# Binding a basic helical surface on a bacterial PRD domain-containing protein

The target, a bacterial PRD domain-containing protein: MKAVSVVTIKKELKHRSSEELLELCLRLSKFKKENKELLTYLLFESHDETGYIETVKAEIDEQFQTINTNSYFYIKKSVRKILRNIKKYARYSLKKETEVELLLHFCTALKDFEPSIFKNITLNNIYDRQIIAIKKIVSNLHEDLQYDYNLILEELEEVSYNSKIFKL

The starting design, a 65-residue minibinder: NLQRIRELRQIIIILYIVIIILKRIGGDEADREIDDTYLTIDDKQDEVELLEMQERARRRNGLPN

Co-folded model of the target and the binder:
């Protein structure tokens, strides 16, 4: 079955009553967890982006605190799950600054994590790939924002570079 | 376990080819798919590592396949 265009959906929605629109939104929210989460962001978080970012950062911190640290096998799986969640939360927002803020927080948590992520190649690669991804996003931001973010990125890169020098 | 290891290595090769294609396409959606593909490769590499450890332990104990 092929979905109709967004333009067609818009035309039909304009004919619906407020009560009908409510029922459609509720059905969408029940259909998938991500629909409910997106609607929650749009209704309760989008007017306070700083508050949304702080809430997600606190959740990231909690997720890191619950990682099973007995082996890098468990650490790797948990870190990948956390990163997948971050990418999802960033996508609910249309602001690219939100993605930068969340990914920088993730990288900071990783660099401070014990046992050191730099002793494991998978975790080191995850860290380095996120630094590269953040740099790409920052390069497309308004010039006013780039300066502060680039300072943080330089510090995070130095940690990875220094870990490689001293692993001998 | 040997057949599964071979299948996973083939999947990993295909996933790296997917990354090459996504880099040529470019754009924000392709970048998101690249990130997810790397995470999937990491998952598959962990599974290979686990199966290889199990196979080495089996051979030390003289167990058949």
């Amino acid at each position: 079955m092929k979905a109709v265009s967004v333009v067609t959906i818009k035309k039909e929605l304009k004919h619906r009553s407020s009560e009908e629109l409510l029922e459609l939104c509720l059905r969408l929210s029940k259909f998938k967890k991500e629909n409910k989460e997106l609607l929650t962001y749009l209704l309760f978080e989008s007017h306070d982006e700083t508050g949304y970012i702080e809430t997600v950062k606190a959740e990231i911190d909690e997720q890191f605190q619950t990682i099973n640290t007995n082996s890098y096998f468990y650490i790797k799986k948990s870190v990948r799950k956390i990163l997948r969640n971050i990418k999802k939360y960033a996508r609910y927002s249309l602001k690219k600054e939100t993605e930068v803020e969340l990914l920088l927080h993730f990288c900071t948590a990783l660099k401070d994590f014990e046992p050191s992520i730099f002793k494991n190649i998978t975790l080191n690669n995850i860290y380095d790939r996120q630094i590269i991804a953040i740099k790409k996003i920052v390069s497309n931001l308004h010039e006013d924002l780039q300066y502060d973010y680039n300072l943080i990125l330089e510090e995070l890169e130095e940690v990875s570079y220094n870990s490689k020098i001293f692993k001998l | 376990n040997l057949q599964r290891i071979r299948e996973l290595r083939q999947i990993i090769i295909i996933l790296y080819i997917v990354i090459i294609i996504l880099k040529r396409i470019g754009g924000d959606e392709a970048d998101r798919e690249i990130d997810d593909t790397y995470l999937t490769i990491d998952d598959k590499q962990d599974e290979v590592e686990l199966l290889e450890m199990q196979e080495r332990a089996r051979r030390r104990n003289g167990l058949p396949n």

## The site

The site is helical and rich in positive charge, carried by target Lys76, Lys77, Arg80, Arg84, Lys87, Lys88, Arg91, Arg129 and Lys136. Among these lie the target's uncharged Phe73, Leu83, Thr122, Ile126 and Gln130. The binder meets this surface with its second helix, where every replacement below sits.

All structures and binding effects here are predicted by computation, and none comes from an experiment. Each step modifies the current lead, the best design so far, and is compared with it. Replacements always refer to the binder.

## Along the acidic face of the binder helix

Step 1, p.Asp46Ile, is predicted to be strongly deleterious. Binder Asp46 forms salt bridges with target Lys76 and Arg80, and with isoleucine there the binder cannot be placed reliably. A hydrocarbon side chain offers these positive groups no countercharge, which probably explains the loss.

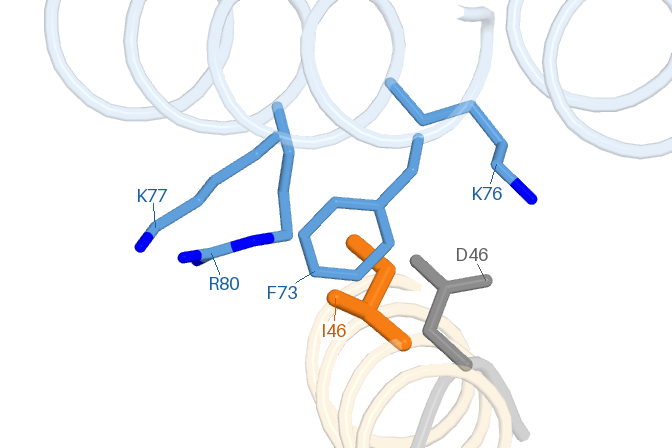
The p.Asp46Ile replacement, old side chain in gray and new in orange, with target Phe73, Lys76, Lys77 and Arg80 in blue. These views use one predicted model apiece and draw its polar contacts as dashes; some don't hold up in repeat predictions, and the text doesn't count them.

In step 2, p.Glu29Asp is predicted to be neutral. Binder Glu29 pairs with target Arg91, while aspartate, one methylene shorter, finds no lasting partner. The bridge from binder Asp36 to target Arg84 also disappears, suggesting that neither pairing contributes much. The starting design remains the current lead.

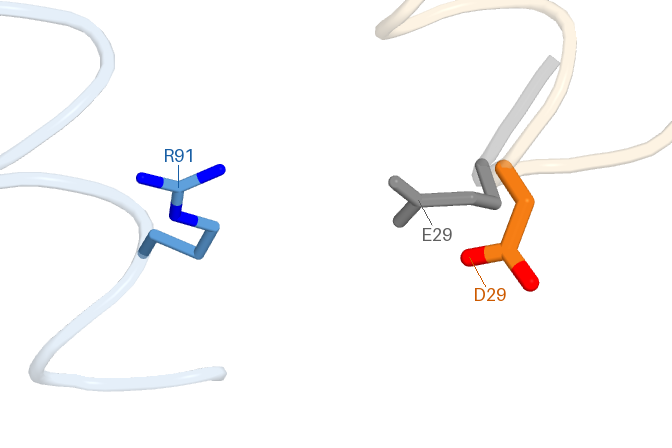
The p.Glu29Asp replacement beside target Arg91.

Step 3 introduces p.Asp42Ile, which is expected to reduce affinity. Binder Asp42 rests against target Arg80 and Thr122 and pairs with Arg129; the variant has no well-defined binding mode. Whatever packing isoleucine could offer apparently does not make up for the charge.

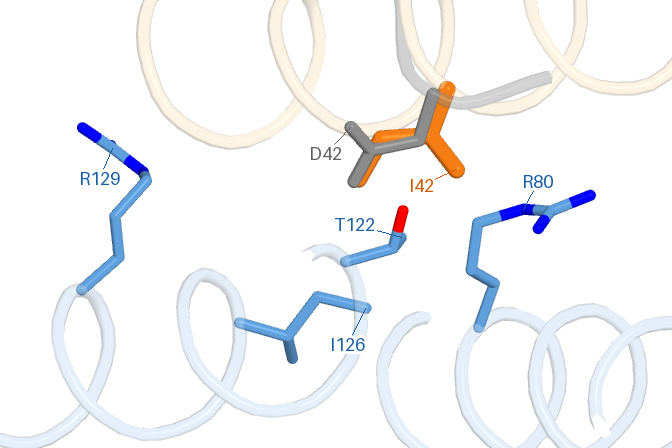
The p.Asp42Ile replacement with target Arg80, Thr122, Ile126 and Arg129.

Step 4, p.Asp31Tyr + p.Leu39Trp, scores far below the current lead. Binder Asp31 pairs with target Lys136, and binder Leu39 nestles against target Arg80, Leu83 and Arg84. After the replacements, the complex is uncertain. Lost charge, crowding by tryptophan or both could be responsible.

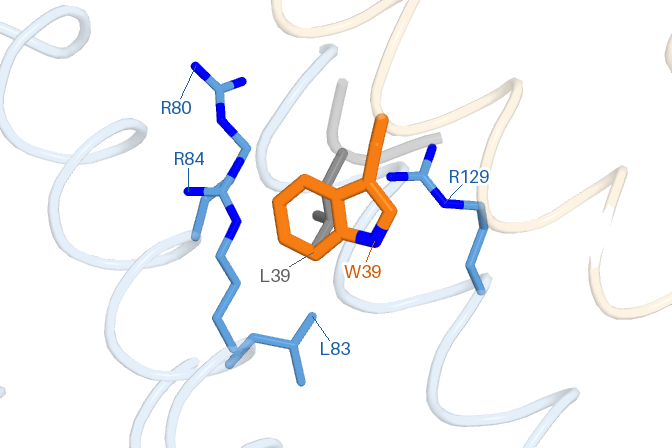
The p.Leu39Trp replacement with target Arg80, Leu83, Arg84 and Arg129.

Step 5 combines p.Asp43Trp + p.Asp46Val and is expected to hurt greatly. It removes the acid that links binder position 43 to target Arg80 and Arg84, along with the one linking position 46 to target Lys76 and Arg80. No dependable placement remains, plausibly because this basic cluster loses much of its countercharge.

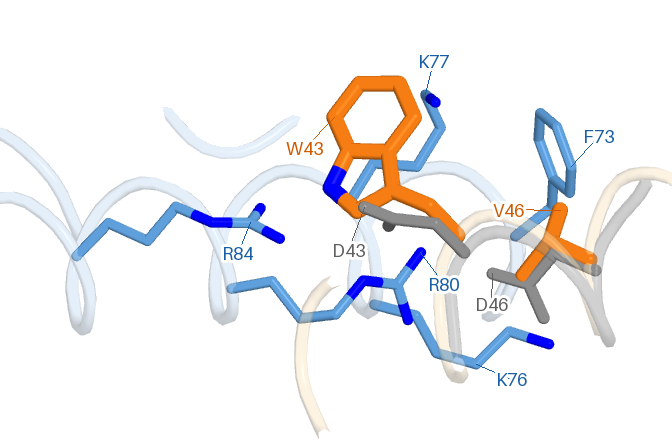
The p.Asp43Trp + p.Asp46Val variant laid onto the earlier design's pose, with target Phe73, Lys76, Lys77, Arg80 and Arg84.

In step 6, p.Asp35Trp + p.Asp46Trp is predicted to be highly deleterious. Binder Asp35 lies against target Lys87 and pairs with its charge. With bulky rings replacing both this acid and binder Asp46, the docking is unresolved. Step 1 suggests that losing Asp46 could suffice, so little can be concluded about position 35.

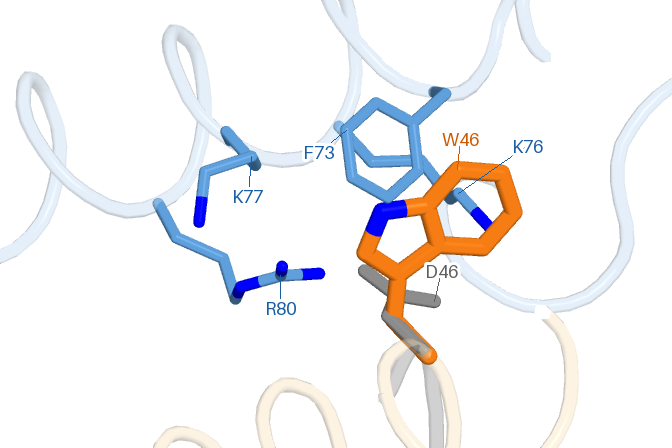
The p.Asp46Trp replacement, with the variant laid onto the earlier design's pose, near target Phe73, Lys76, Lys77 and Arg80.

## The center of the interface and its flanks

Step 7, p.Leu39Ala, is expected to hurt. Binder Leu39 contacts target Leu83, Arg80 and Arg84, whereas the alanine variant has no convincing placement. Arginine has a hydrocarbon stem beneath its charged tip, so this patch can accept a nonpolar partner, and alanine is probably too short to cover it.

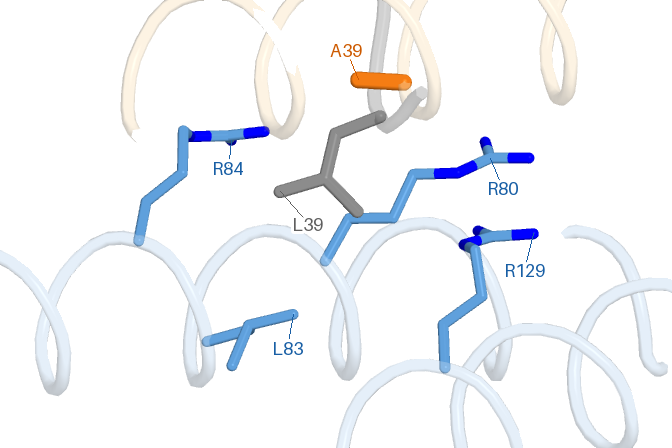
The p.Leu39Ala replacement facing target Arg80, Leu83, Arg84 and Arg129.

Step 8, p.Leu39Tyr, scores below the current lead. The same leucine contacts again give way to an uncertain complex. Since both a smaller residue and a larger, more polar one do worse, the patch seems to prefer a medium-sized aliphatic side chain.

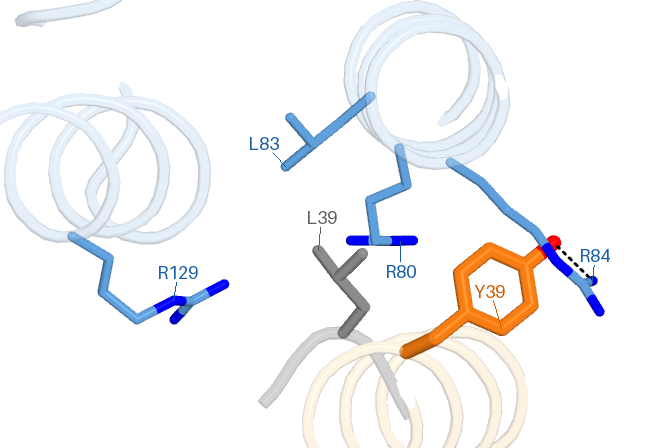
The p.Leu39Tyr replacement facing target Arg80, Leu83, Arg84 and Arg129.

Step 9, p.Asp35Ala + p.Asp43Tyr, is expected to reduce affinity sharply. Neither new residue can make the salt bridges that binder Asp35 forms with target Lys87 and binder Asp43 with target Arg80 and Arg84. The binder's position becomes unclear, and this step alone cannot apportion the damage.

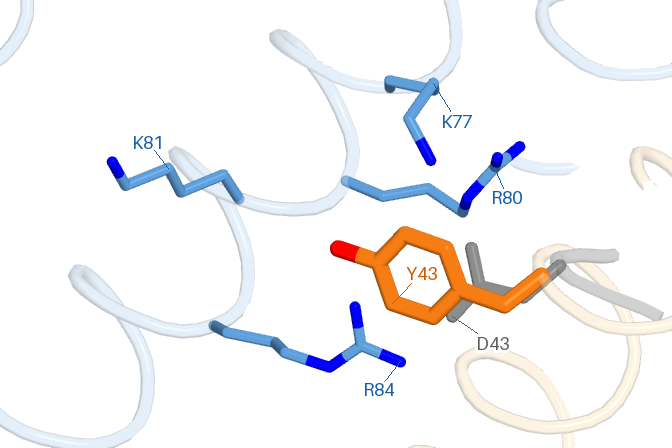
The p.Asp43Tyr replacement, with the variant laid onto the earlier design's pose, near target Lys77, Arg80, Lys81 and Arg84.

For step 10, p.Glu29Arg + p.Tyr38Gln, the predicted effect is neutral, and the pair is not kept. Binder Gln38 leans on target Arg129 as tyrosine does, while binder Arg29 gives up the pairing with target Arg91. Binder Arg32 trades its closeness to the like-charged target Arg91 for a bridge with target Glu99, and binder Asp36 loses its bridge to target Arg84. Either both positions are tolerant or the gains and losses cancel.

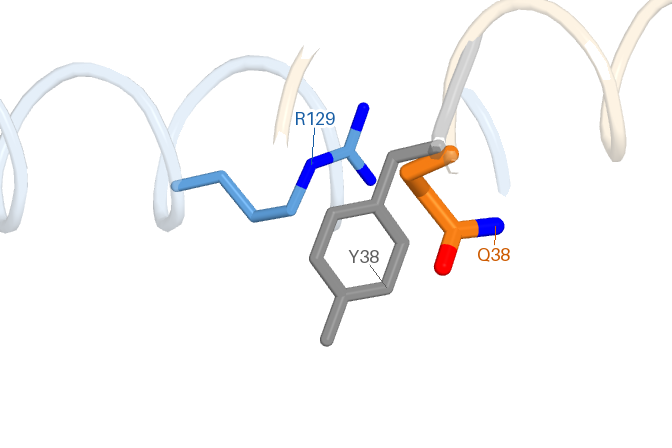
The p.Tyr38Gln replacement beside target Arg129.

Step 11, p.Asp35Glu, is predicted to be beneficial. Where binder Asp35 engages target Lys87, Glu35 lies against target Leu83, forms a salt bridge with Arg129 and hydrogen-bonds to Gln130. The extra methylene appears to carry the same charge to better partners. This variant becomes the current lead.

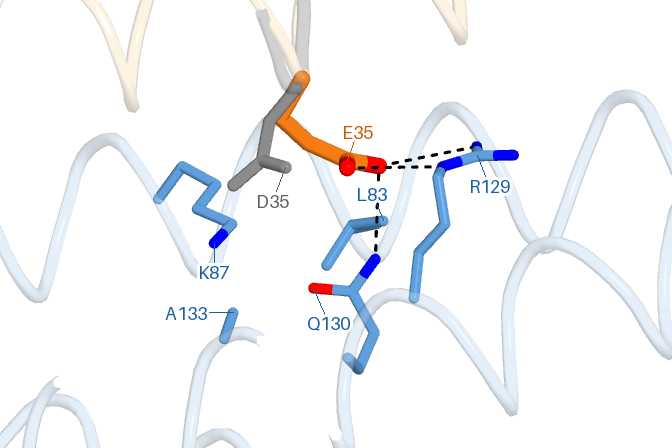
The p.Asp35Glu replacement with target Leu83, Lys87, Arg129, Gln130 and Ala133.

In step 12, p.Asp43Tyr scores far below the new lead. Without the bridges from binder Asp43 to target Arg80 and Arg84, no reliable complex emerges. The replacement from step 9 is now isolated, and the result argues that the acid at position 43 matters in itself.

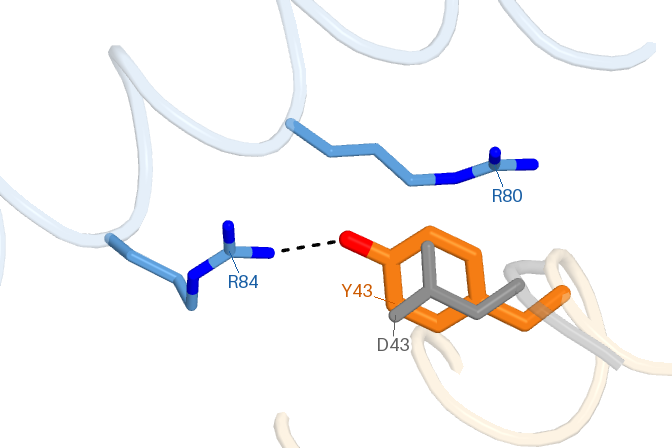
The p.Asp43Tyr replacement beside target Arg80 and Arg84.

Step 13, p.Thr40Trp, is expected to hurt severely. Binder Thr40 only grazes target Arg84, yet tryptophan leaves the binding mode unresolved. So slight a contact does not explain the result, though the large ring may crowd its neighbors.

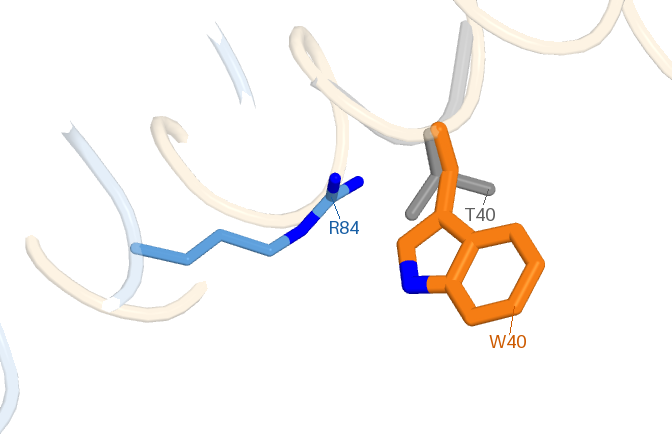
The p.Thr40Trp replacement beside target Arg84.

## Positions facing target Lys87, Arg91, Arg129 and Lys136

Step 14, p.Asp31Trp, is predicted to be strongly deleterious. Binder Trp31 lies against target Lys136 in place of the aspartate's salt bridge. Binder Asp28 picks up a bridge to that lysine, and binder Asp36 loses its bridge to target Arg84. That last loss also occurs in neutral steps, so the likelier cause is the exchange of a small acid for a bulky ring at position 31.

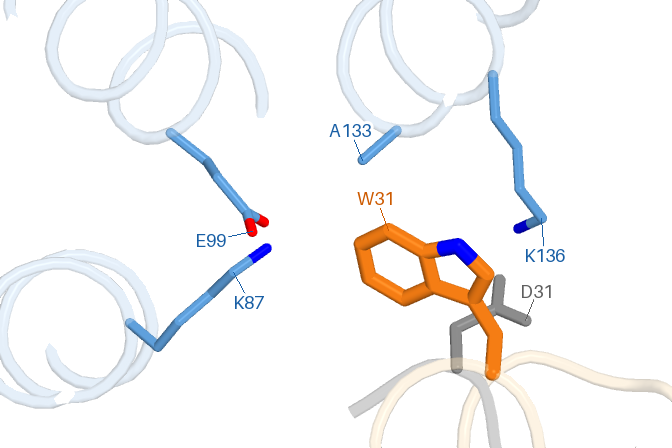
The p.Asp31Trp replacement with target Lys87, Glu99, Ala133 and Lys136.

With p.Asp42Val, step 15 is expected to reduce affinity greatly. In the current lead, binder Asp42 touches target Arg80 and Thr122 but no longer bridges to Arg129. Even so, the valine variant cannot be docked with confidence. Negative charge may help here without a direct pairing, and valine, like isoleucine in step 3, has a beta-branched shape that may fit poorly.

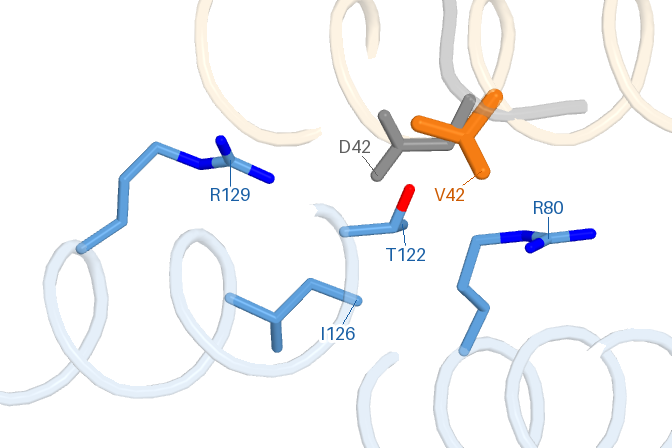
The p.Asp42Val replacement with target Arg80, Thr122, Ile126 and Arg129.

Step 16, p.Arg32Tyr + p.Asp42Glu, is expected to enhance affinity. Binder Arg32 holds a positive charge close to target Arg91, whereas uncharged Tyr32 rests against target Lys87 and Arg91. Binder Glu42 keeps the contacts with target Arg80 and Thr122, reaches Ile126 and bridges to Arg129. Binder Glu35 also gains packing against target Lys87. Reduced repulsion and longer reach may both contribute, but their effects cannot be separated. Both replacements are carried forward.

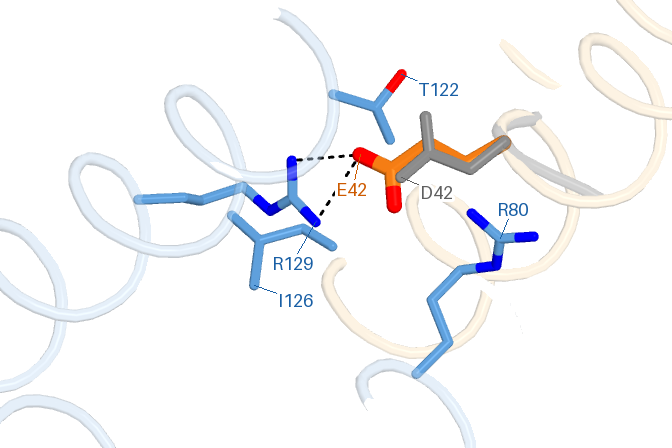
The p.Asp42Glu replacement with target Arg80, Thr122, Ile126 and Arg129.

In step 17, p.Asp36Met scores above the current lead. Binder Asp36 pairs with target Arg84, while Met36 settles against target Lys87; a hydrogen bond from binder Thr40 to target Arg84 is lost too. Steps 2 and 10 suggest that the salt bridge is dispensable, and flexible methionine probably gains more by covering the lysine's hydrocarbon stem. Met36 joins the lead.

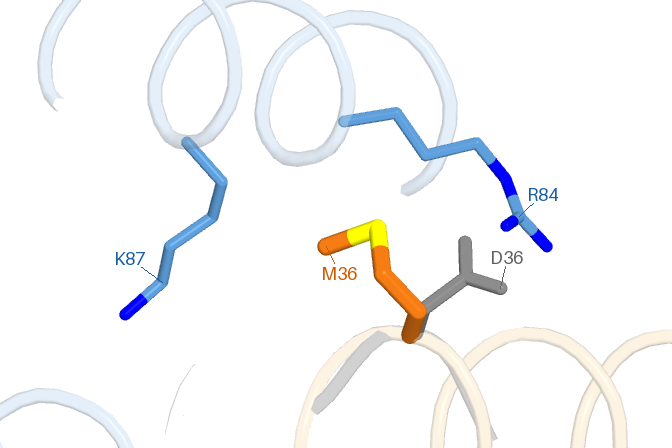
The p.Asp36Met replacement with target Arg84 and Lys87.

Step 18, p.Glu35Tyr, is predicted to be highly deleterious. Binder Tyr35 retains the packing against target Lys87 and the hydrogen bond to Gln130, but not the salt bridge with Arg129. Elsewhere, binder Glu29 and Asp31 lose their respective bridges to target Arg91 and Lys136, and binder Tyr38 leaves target Arg129. Binder Thr40, Glu42 and Asp46 gain contacts with target Arg84, Arg80 and Lys76, in that order, but these apparently do not offset the losses. The charge at binder position 35 therefore seems important.

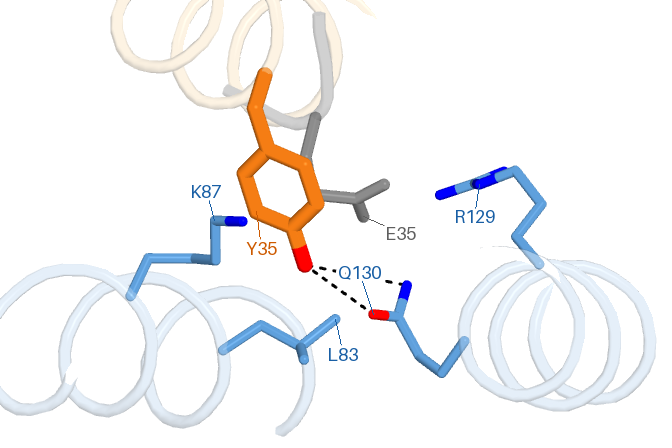
The p.Glu35Tyr replacement with target Leu83, Lys87, Arg129 and Gln130.

Step 19 applies p.Glu29Asp to the current lead, and the predicted effect is neutral. This time binder Asp29 keeps the glutamate's bridge to target Arg91. The outcome matches step 2, where that bridge is lost, again suggesting a minor role for it. Glu29 stays.

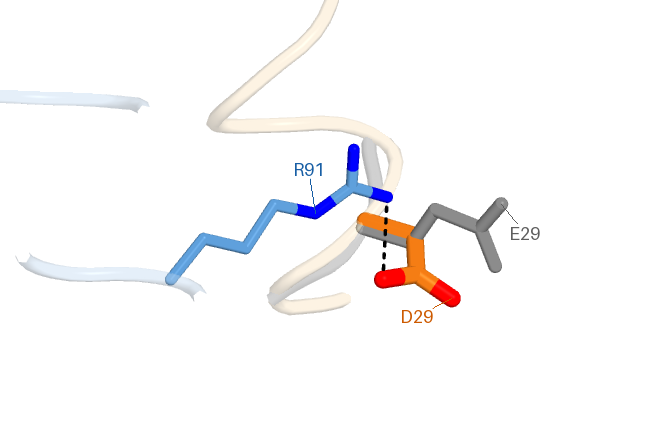
The p.Glu29Asp replacement next to target Arg91.

## The whole interface

The best design carries p.Arg32Tyr + p.Asp35Glu + p.Asp36Met + p.Asp42Glu. It scores far above the starting design, and its interface is predicted with confidence.

Its sequence: NLQRIRELRQIIIILYIVIIILKRIGGDEADYEIEMTYLTIEDKQDEVELLEMQERARRRNGLPN

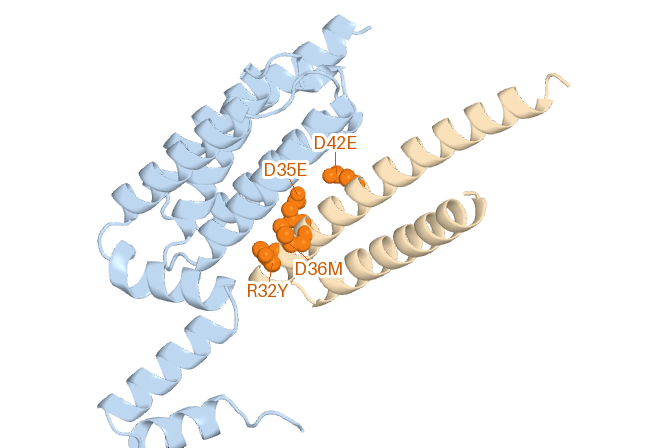
The final complex, with the target in pale blue, the binder in pale orange and the side chains that differ from the start as orange spheres.

The predictions favor a helix that lays acids along the target's basic surface. Binder Asp43 and Asp46 serve the cluster of target Lys76, Arg80 and Arg84, while binder Asp31 meets target Lys136. Between them, glutamate at binder positions 35 and 42 reaches target Arg129, although Glu42 is tested only alongside Tyr32.

The predictions also reward packing against these basic residues. They favor leucine at binder position 39 beside target Leu83, methionine at 36 against target Lys87 and, less certainly, tyrosine instead of arginine at 32 near target Arg91. Binder position 29 appears permissive, and 38 may be too.

They disfavor exchanging the acids at binder positions 31, 35, 42, 43 and 46 for hydrophobic or aromatic residues, shrinking Leu39 or making it aromatic, and placing a bulky ring at position 40.